Client: The target is a DUF4936 family protein from unclassified Roseateles, possibly a single domain of it: MIEIYVYYKVAPARVEALHAVLRAWPQVRLMRRDGELGELQTWMEVHTGPDAERTAAALDGLVGPFVEGSRQVERFLPVATPAP

The starting antibody Fv, with heavy (H:) and light (L:) chains each numbered sequentially, is: VH: QVQLQQSDAELVKPGASVKISCKASGYTFTDYRIHWAKQKPEQGLEWIGYIDPENGDTKYNEKFKGKATLTADKSSSTAYMQLNSLTSEDSAVYFCKRNGFEHWGQGTTLTVSS VL: DIQMTQSPASLSVSVGETVTITCRASENIPPILAWYQQKQGKSPQLLVYAASYLEDGVPSRFSGSGSGTQYSLKINSLQSEDFGSYYCQHTYGLPYTFGGGTRLEIK

Here is the predicted structure of the unmutated complex.
């Protein structure tokens, strides 16, 4: 199944509010870039399973006002792990 | 400091077209979507749509499809909204707004009158 | 489309009073609702975002609350600089929609 990875910058002052809004989507894994230095945090949404397309579309409209700069979307298909 | 400077007020006749500009400064223009809104003097605000200046992608409120056309010029850091086939219902103040919550242009008053 | 029904449409009050303005969404929304103040001839100014988060520089006499379909802006101890128009806006999905506005006038 397709997996969709969405990432963008968020101002620290708005992080608590964004997190509160996204609590309604527990099926979406939220991640933050490790070790980041600077004024903005990089957040990533991980959309997996049969609903990945639907949740990615829903969150685009939801998180839009929180996005500093561009919203990045990357689409991946699983690749089977080769046997040694 | 982020600024959005809109073009001057317009007085136009019914059936004409008008192009309102929104010049951005104080940030990287191609990084943020530009939204547009309409406000009639005695009525509320209506969201028209947005443009992504990086690639030209647009989204429109269905109510304004065919009425409004959004464009952007990277070289001048300017977003534009063209309104076609003007009627008195198009008389309003039009705002541009940078994506987010807080950065609005000053508004452009459009008067459609014979 | 999600409609925002804002009430009251207008209100005459005295300095020092407490005012509550409400917006009702036509369906349940996440609490991504903004409140704007607009002075005549000016662009809207953000007061509250995400239903209850006060924007930097906005006086603490302003507060937002609500969830689902019901949202409110409260102004405690109204000051003379608070008169003007107030609008709610949801940004859950497209199209974004605004409430019809509330004109707040000094009695």
């Amino acid at each position: 199944m397709i997996e969709i990875y969405v990432y963008y910058k968020v101002a620290p002052a708005r992080v608590e509010a964004l997190h509160a809004v996204l609590r309604a989507w527990p099926q979406v894994r939220l991640m933050r870039r490790d070790g980041e230095l600077g004024e903005l945090q990089t957040w990533m949404e991980v959309h997996t399973g049969p609903d990945a397309e639907r949740t990615a579309a829903a969150l685009d409209g939801l998180v839009g006002p929180f996005v500093e700069g561009s919203r990045q979307v990357e689409r991946f298909l699983p690749v089977a792990t080769p046997a040694p | 400091q982020v600024q959005l400077q809109q073009s001057d007020a317009e007085l136009v006749k019914p059936g004409a077209s008008v192009k309102i500009s929104c010049k951005a400064s104080g940030y990287t223009f191609t990084d943020y979507r530009i939204h547009w809104a309409k406000q009639k003097p005695e009525q509320g605000l209506e969201w028209i749509g947005y443009i992504d200046p990086e690639n030209g992608d647009t989204k429109y409120n269905e109510k304004f499809k065919g009425k409004a056309t959004l464009t952007a010029d990277k070289s001048s850091s300017t977003a534009y909204m063209q309104l076609n086939s003007l009627t008195s219902e198009d008389s309003a103040v039009y705002f541009c707004k940078r994506n987010g919550f807080e950065h609005w242009g000053q508004g452009t008053t459009l008067t459609v009158s014979s | 489309d999600i409609q925002m029904t804002q009430s009251p449409a207008s209100l005459s009050v005295s300095v020092g009073e407490t005012v509550t303005i409400t917006c009702r969404a036509s369906e349940n929304i996440p609490p991504i609702l903004a409140w704007y103040q607009q002075k005549q001839g000016k662009s809207p100014q953000l007061l509250v975002y995400a239903a209850s988060y006060l924007e930097d520089g906005v006086p603490s006499r302003f507060s937002g609350s609500g969830s689902g379909t019901q949202y409110s802006l409260k102004i405690n101890s109204l000051q003379s600089e608070d008169f003007g128009s107030y609008y709610c806006q949801h940004t859950y999905g497209l199209p974004y929609t605004f409430g019809g506005g509330t004109r707040l006038e000094i009695k």

Consultant: All structures here, and all judgments of whether binding rises, falls or holds, are computed rather than measured.

Client: The first trial is H:E102R+L:P30I. In CDR-H3, H:E102 forms a salt bridge with target R14, while L:P30 in CDR-L1 rests on target L62. What happens?

Consultant: The pair ranks better and becomes the working design. L:I30 reaches target A24 and W25, and L:Y96 gains a hydrogen bond to the target's G61 backbone. These gains may outweigh placing H:R102 beside the like-charged R14.

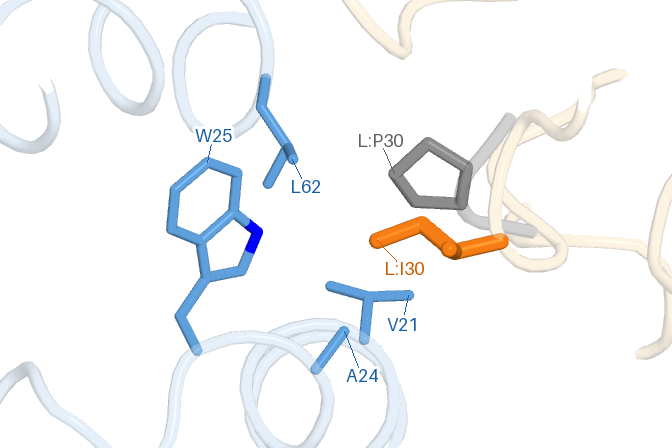
L:P30I near target V21, A24, W25 and L62, with the old side chain gray, the new one orange and target residues blue. Here and below, any dashes link polar atoms that lie close in one sampled model; only those that persist from model to model count as bonds in the text.

Client: What about H:R33L+H:R98I? H:R33 in CDR-H1 pairs with target D60, and H:R98 in CDR-H3 grazes E68.

Consultant: Predicted affinity decreases sharply. No reliable binding arrangement emerges. Leucine cannot replace the salt bridge to D60, a plausible cause, though both arginines change together.

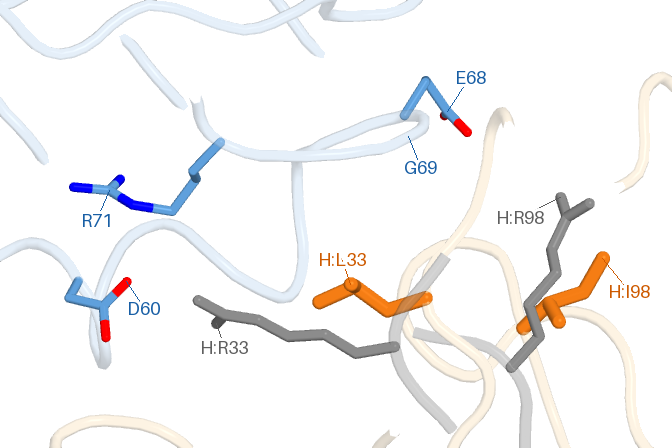
H:R33L+H:R98I with target D60, E68, G69 and R71.

Client: And H:R33K+H:E54K+L:L94K? H:R33 holds D60, H:E54 in CDR-H2 has no stable contact, and L:L94 in CDR-L3 brushes G61.

Consultant: This ranks worse. H:K54 hydrogen-bonds to target S70, but neither other lysine settles on the target, and L:Y96 loses its G61 bond. Positive charge alone seems insufficient at H:33; arginine's reach and broad charged tip may matter.

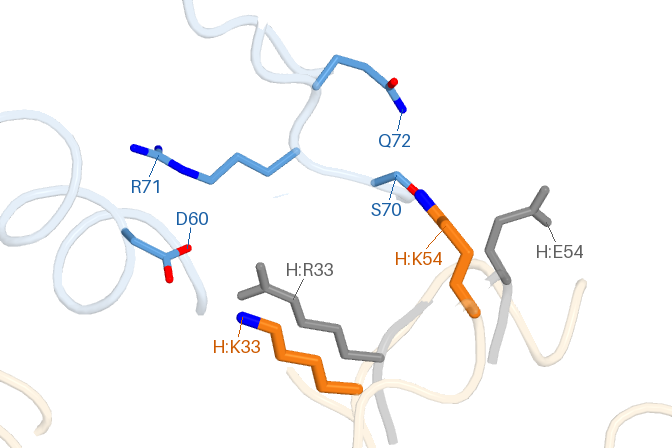
H:E54K and H:R33K with target D60, S70, R71 and Q72.

Client: Next is H:R102L+L:Y49K+L:Y96L. H:R102 lies near R14. Framework residue L:Y49 bonds to the target's A13 backbone and covers R14, A17 and F66, while L:Y96 in CDR-L3 bonds to G61 and touches P65.

Consultant: They are expected to reduce affinity greatly. The complex cannot be modelled with confidence. Removing both tyrosines probably costs packing and hydrogen bonds together.

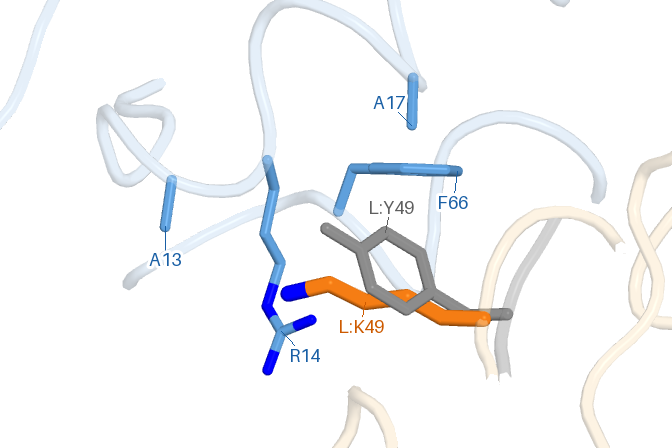
L:Y49K, laid onto the earlier design's pose, with target A13, R14, A17 and F66.

Client: How does L:I32W+L:Y92F fare? L:I32 in CDR-L1 touches target V21 and L62, and L:Y92 in CDR-L3 also meets L62.

Consultant: It ranks far worse. L:F92 keeps L62, and L:W32 spreads onto V63 and F66. Tryptophan may be too bulky here, although the contacts themselves do not explain the loss.

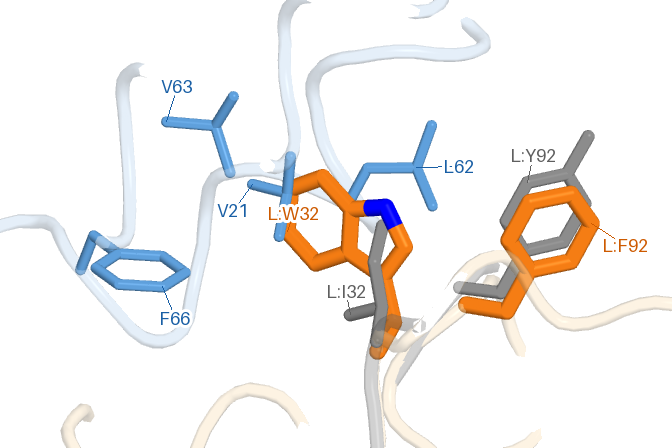
L:I32W+L:Y92F with target V21, L62, V63 and F66.

Client: Then H:R33E+H:R102Y, replacing the arginine paired with D60 and the one beside R14?

Consultant: Predicted affinity decreases steeply, and the binding geometry is uncertain. Glutamate at H:33 would face the negative D60, so repulsion is a likely contributor. The tyrosine's share is unknown.

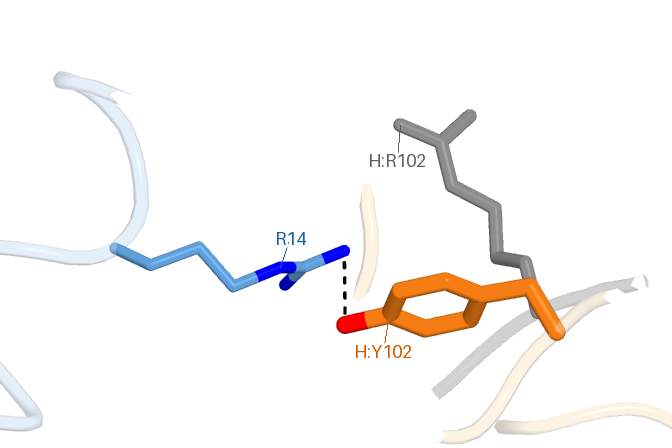
H:R102Y with target R14.

Client: Consider L:Y49F+L:A50T+L:E55Q. L:Y49 bonds to A13 and covers R14, A17 and F66. In CDR-L2, L:A50 skims A17 and V21, and L:E55 forms a salt bridge with R14.

Consultant: The set ranks much worse. L:F49 loses A13 and F66, L:T50 rests on A17, and L:Q55 offers R14 only a neutral hydrogen bond. Giving up both a hydroxyl and a charge pair probably outweighs the added packing.

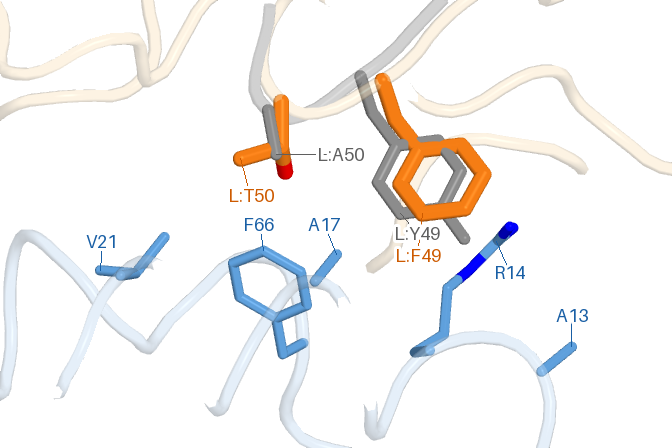
L:Y49F and L:A50T with target A13, R14, A17, V21 and F66.

Client: What of H:E54K+H:G100N+L:P31N? H:E54 has no lasting partner, H:G100 in CDR-H3 grazes P65, and L:P31 in CDR-L1 grazes V21.

Consultant: These are expected to enhance affinity, and all join the working design. H:K54 bonds to S70, while the asparagines make little or no contact. The antibody also shifts: H:R102 now lies against P65 and bonds to its backbone, L:I32 gains A58, and H:N99 loses its bond to G64. The benefit may come from this repositioning, which no single mutation can claim.

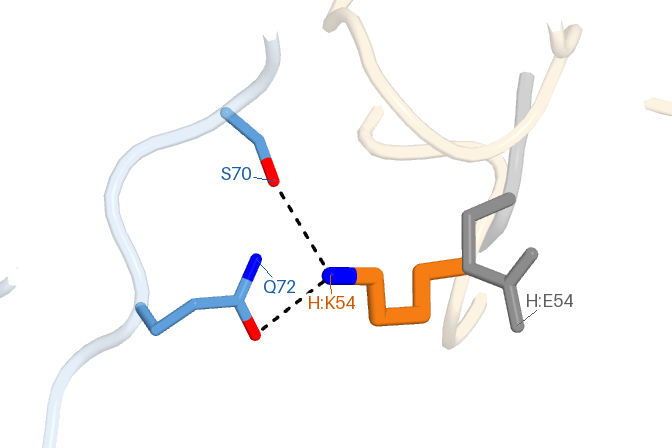
H:E54K with target S70 and Q72.

Client: From there, H:Y32W+L:Y49R+L:Y92N? H:Y32 in CDR-H1 rests on target G69 and bonds to its backbone. L:Y49 now bonds to R14 and covers P65 and F66, and L:Y92 sits on A58.

Consultant: Predicted affinity decreases substantially. H:W32 touches E68 and G69 without the hydrogen bond, L:N92 hardly reaches A58, and H:K54 loses S70. L:R49 retains its packing but brings positive charge near R14, probably adding to the cost.

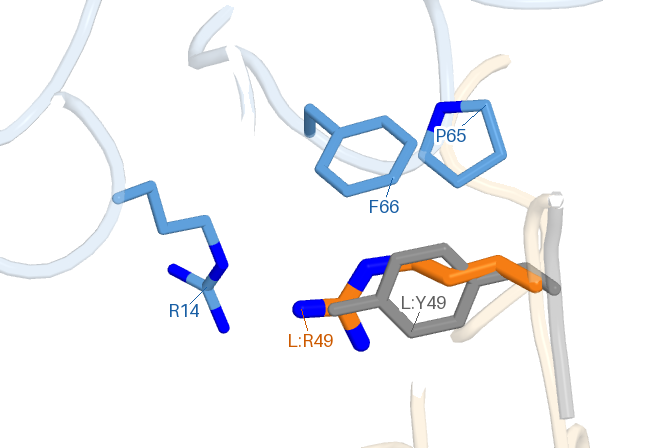
L:Y49R with target R14, P65 and F66.

Client: And H:F101P+L:T91S? H:F101 in CDR-H3 lies on P65, and L:T91 in CDR-L3 touches G61 and bonds to its backbone.

Consultant: That ranks far worse, with no dependable model of the complex. Proline removes an aromatic ring and constrains the loop, making it the likelier culprit, though it is not isolated.

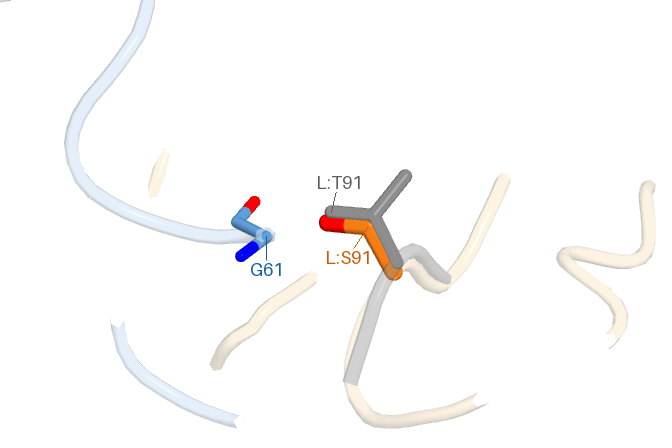
L:T91S, laid onto the earlier design's pose, with target G61.

Client: Now L:A50V+L:T91S+L:Y92A. L:A50 touches F66, L:T91 holds G61, and L:Y92 covers A58.

Consultant: The combination is expected to reduce affinity. L:S91 preserves the G61 contacts, as its hydroxyl might suggest. L:V50 adds V21 and L62, but L:Y53 loses F66, and L:A92 scarcely meets A58. Crowding near F66 and the missing ring could both contribute.

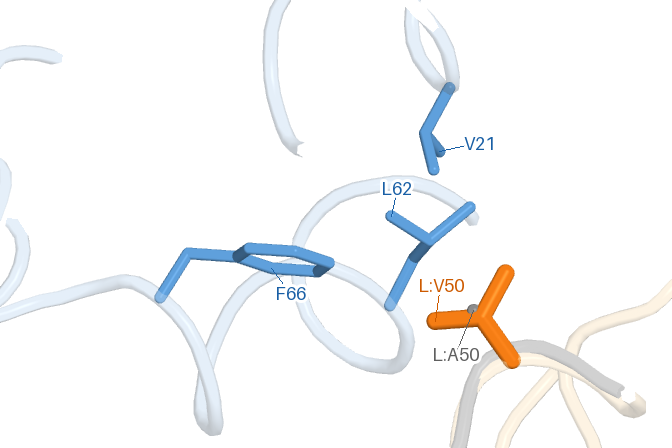
L:A50V with target V21, L62 and F66.

Client: What about H:R102E+L:T91Q? H:R102 sits near R14 and holds P65, while L:T91 bonds to G61.

Consultant: It ranks far worse. The antibody moves, leaving H:E102 without a stable partner and L:Q91 on P65, away from G61. L:I30 also loses W25. A salt bridge from L:E55 to R14 appears, but seemingly cannot make up for the lost backbone bonds and packing.

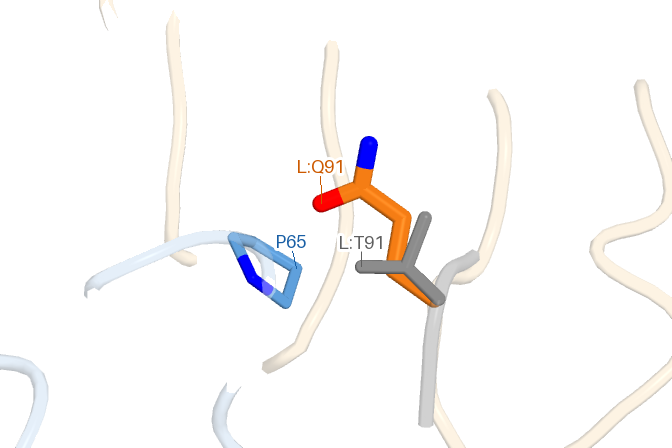
L:T91Q with target P65, the old binder laid onto the new pose.

Client: Next comes L:Y53I+L:D56N+L:Y92F. In CDR-L2, L:Y53 covers A17, V21 and F66, and L:D56 forms a salt bridge with R14. L:Y92 rests on A58.

Consultant: Predicted affinity is essentially unchanged, so the working design stays. L:I53 keeps V21 and F66, L:F92 keeps A58, and L:N56 only brushes R14. Preserving the hydrophobic contacts may suffice, and this salt bridge looks dispensable in this combination.

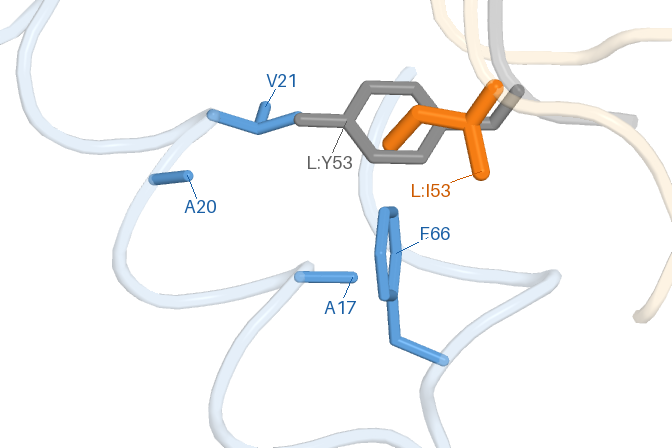
L:Y53I with target A17, A20, V21 and F66.

Client: And H:Y32W+L:A50G+L:Y53N? H:Y32 bonds to G69, L:A50 meets F66, and L:Y53 spans A17, V21 and F66.

Consultant: This ranks worse. H:W32 again touches E68 and G69 without bonding, and H:K54 loses S70. L:G50 leaves F66, while L:N53 retains only F66. Smaller side chains probably leave this hydrophobic patch poorly covered.

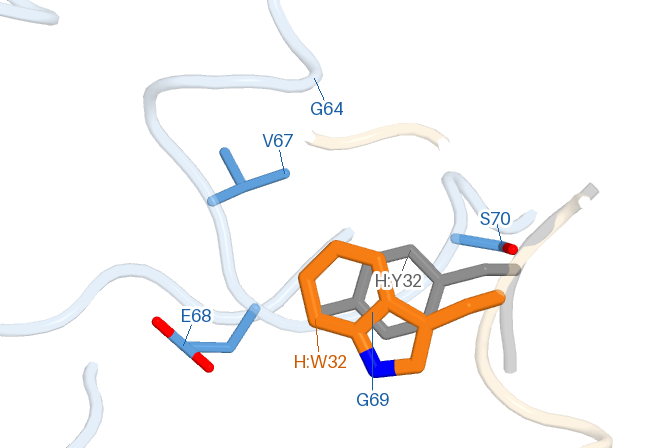
H:Y32W with target G64, V67, E68, G69 and S70.

Client: How about H:D31Y+L:Y49W? H:D31 in CDR-H1 bonds to S70 backbone to backbone, and L:Y49 bonds to R14 while covering P65 and F66.

Consultant: A large decrease in affinity is predicted. H:Y31 keeps the backbone bond and adds G69. L:W49 trades R14 for L62, while L:A50 and L:Y53 lose F66 and H:K54 loses S70. The larger ring may displace its neighbours.

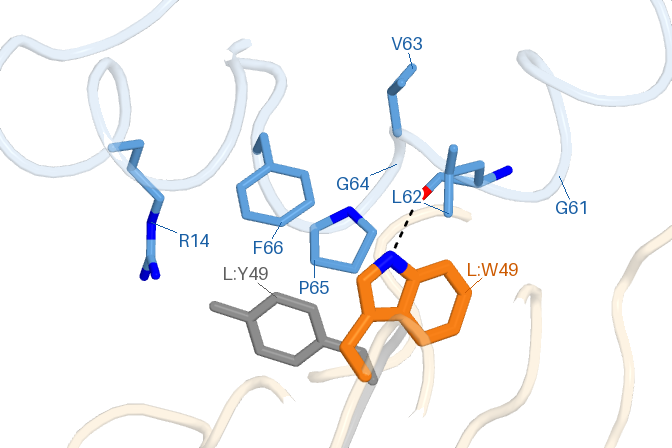
L:Y49W with target R14, G61, L62, G64, P65 and F66.

Client: Then H:D31N+L:A50M, changing the residue backbone-bonded to S70 and the alanine against F66?

Consultant: The pair ranks much worse, and its placement on the target is unresolved. Asparagine could keep a backbone bond, so I suspect methionine overfills the space by F66, though the lost charge may also matter.

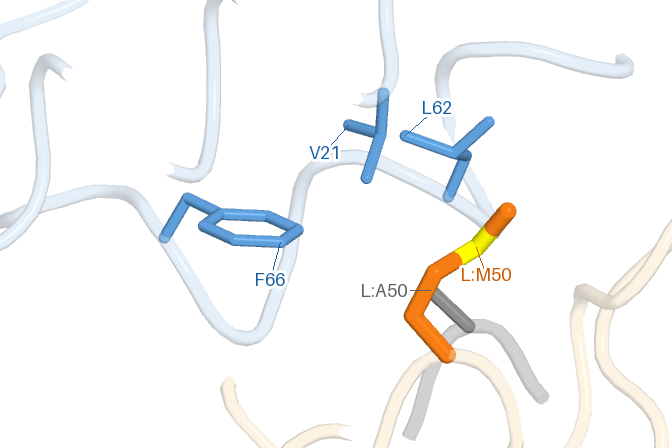
L:A50M with target V21, L62 and F66.

Client: What happens with H:N99D+L:G93N+L:L94K? H:N99 in CDR-H3 grazes G64, and in CDR-L3 neither L:G93 nor L:L94 has a stable contact.

Consultant: Predicted affinity increases, and all are carried forward. H:D99 still just brushes G64 and L:N93 finds no partner, but L:K94 forms a salt bridge with D60, the likeliest source of the gain. That lysine found no partner earlier, so its value may depend on the shifted pose or the accompanying mutations.

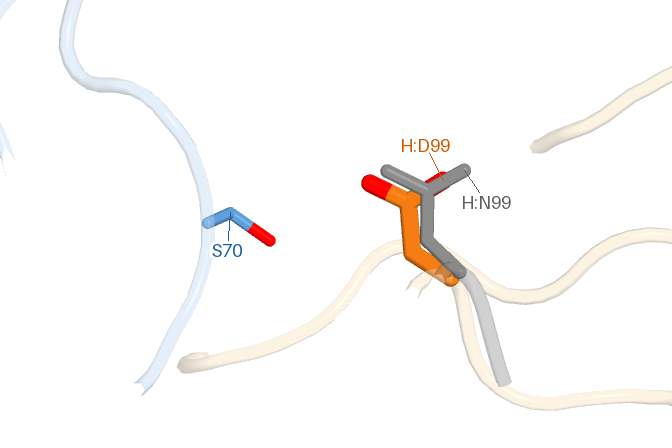
H:N99D with target S70.

Client: And H:Y32K+L:A50G+L:D56E? H:Y32 lies on G69 and bonds to it, L:A50 touches F66, and L:D56 pairs with R14.

Consultant: It ranks worse. H:K32 bonds to the V67 and G69 backbone but lacks the ring's packing, L:G50 leaves F66, and L:E56 hardly reaches R14. The bonds from H:D31 to S70 and L:Y49 to R14 also disappear. These scattered losses probably add up.

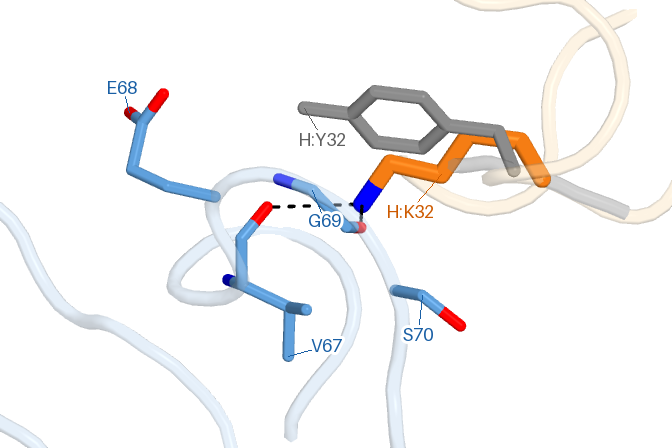
H:Y32K with target V67, E68, G69 and S70.

Client: Which design comes out best overall?

Consultant: The one carrying H:E54K+H:N99D+H:G100N+H:E102R+L:P30I+L:P31N+L:G93N+L:L94K. It ranks far better than the start, with a confidently predicted interface: VH: QVQLQQSDAELVKPGASVKISCKASGYTFTDYRIHWAKQKPEQGLEWIGYIDPKNGDTKYNEKFKGKATLTADKSSSTAYMQLNSLTSEDSAVYFCKRDNFRHWGQGTTLTVSS VL: DIQMTQSPASLSVSVGETVTITCRASENIINILAWYQQKQGKSPQLLVYAASYLEDGVPSRFSGSGSGTQYSLKINSLQSEDFGSYYCQHTYNKPYTFGGGTRLEIK

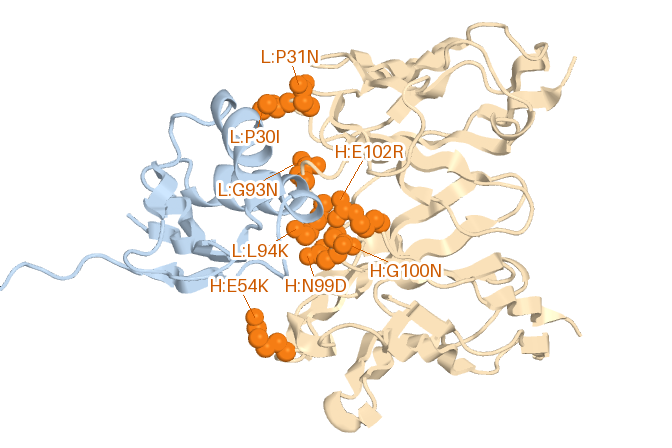
The whole final complex, with the target pale blue, the binder pale orange and side chains that differ from the start as orange spheres.

Client: So what does this target want from a binder?

Consultant: The predictions favor positive charge around target D60, from arginine at H:33 and lysine at L:94. They also favor closely fitted cover of the hydrophobic helical surface: isoleucines at L:30 and L:32 on W25, with L:32 also meeting A58 and L62, an aromatic ring at L:92 on A58, and H:F101 and H:R102 on P65. Around F66, they prefer tyrosine at L:49, which also bonds to R14, alanine at L:50, and tyrosine or isoleucine at L:53.

Hydrogen bonds to the target's backbone complete the site, from L:T91 to G61, H:R102 to P65, H:Y32 to G69 and H:D31 to S70.

The mutations come in groups, so individual blame is tentative. Still, the predictions argue against replacing H:R33, putting tryptophan at H:32, L:32 or L:49, introducing proline at H:101, and enlarging or shrinking L:A50.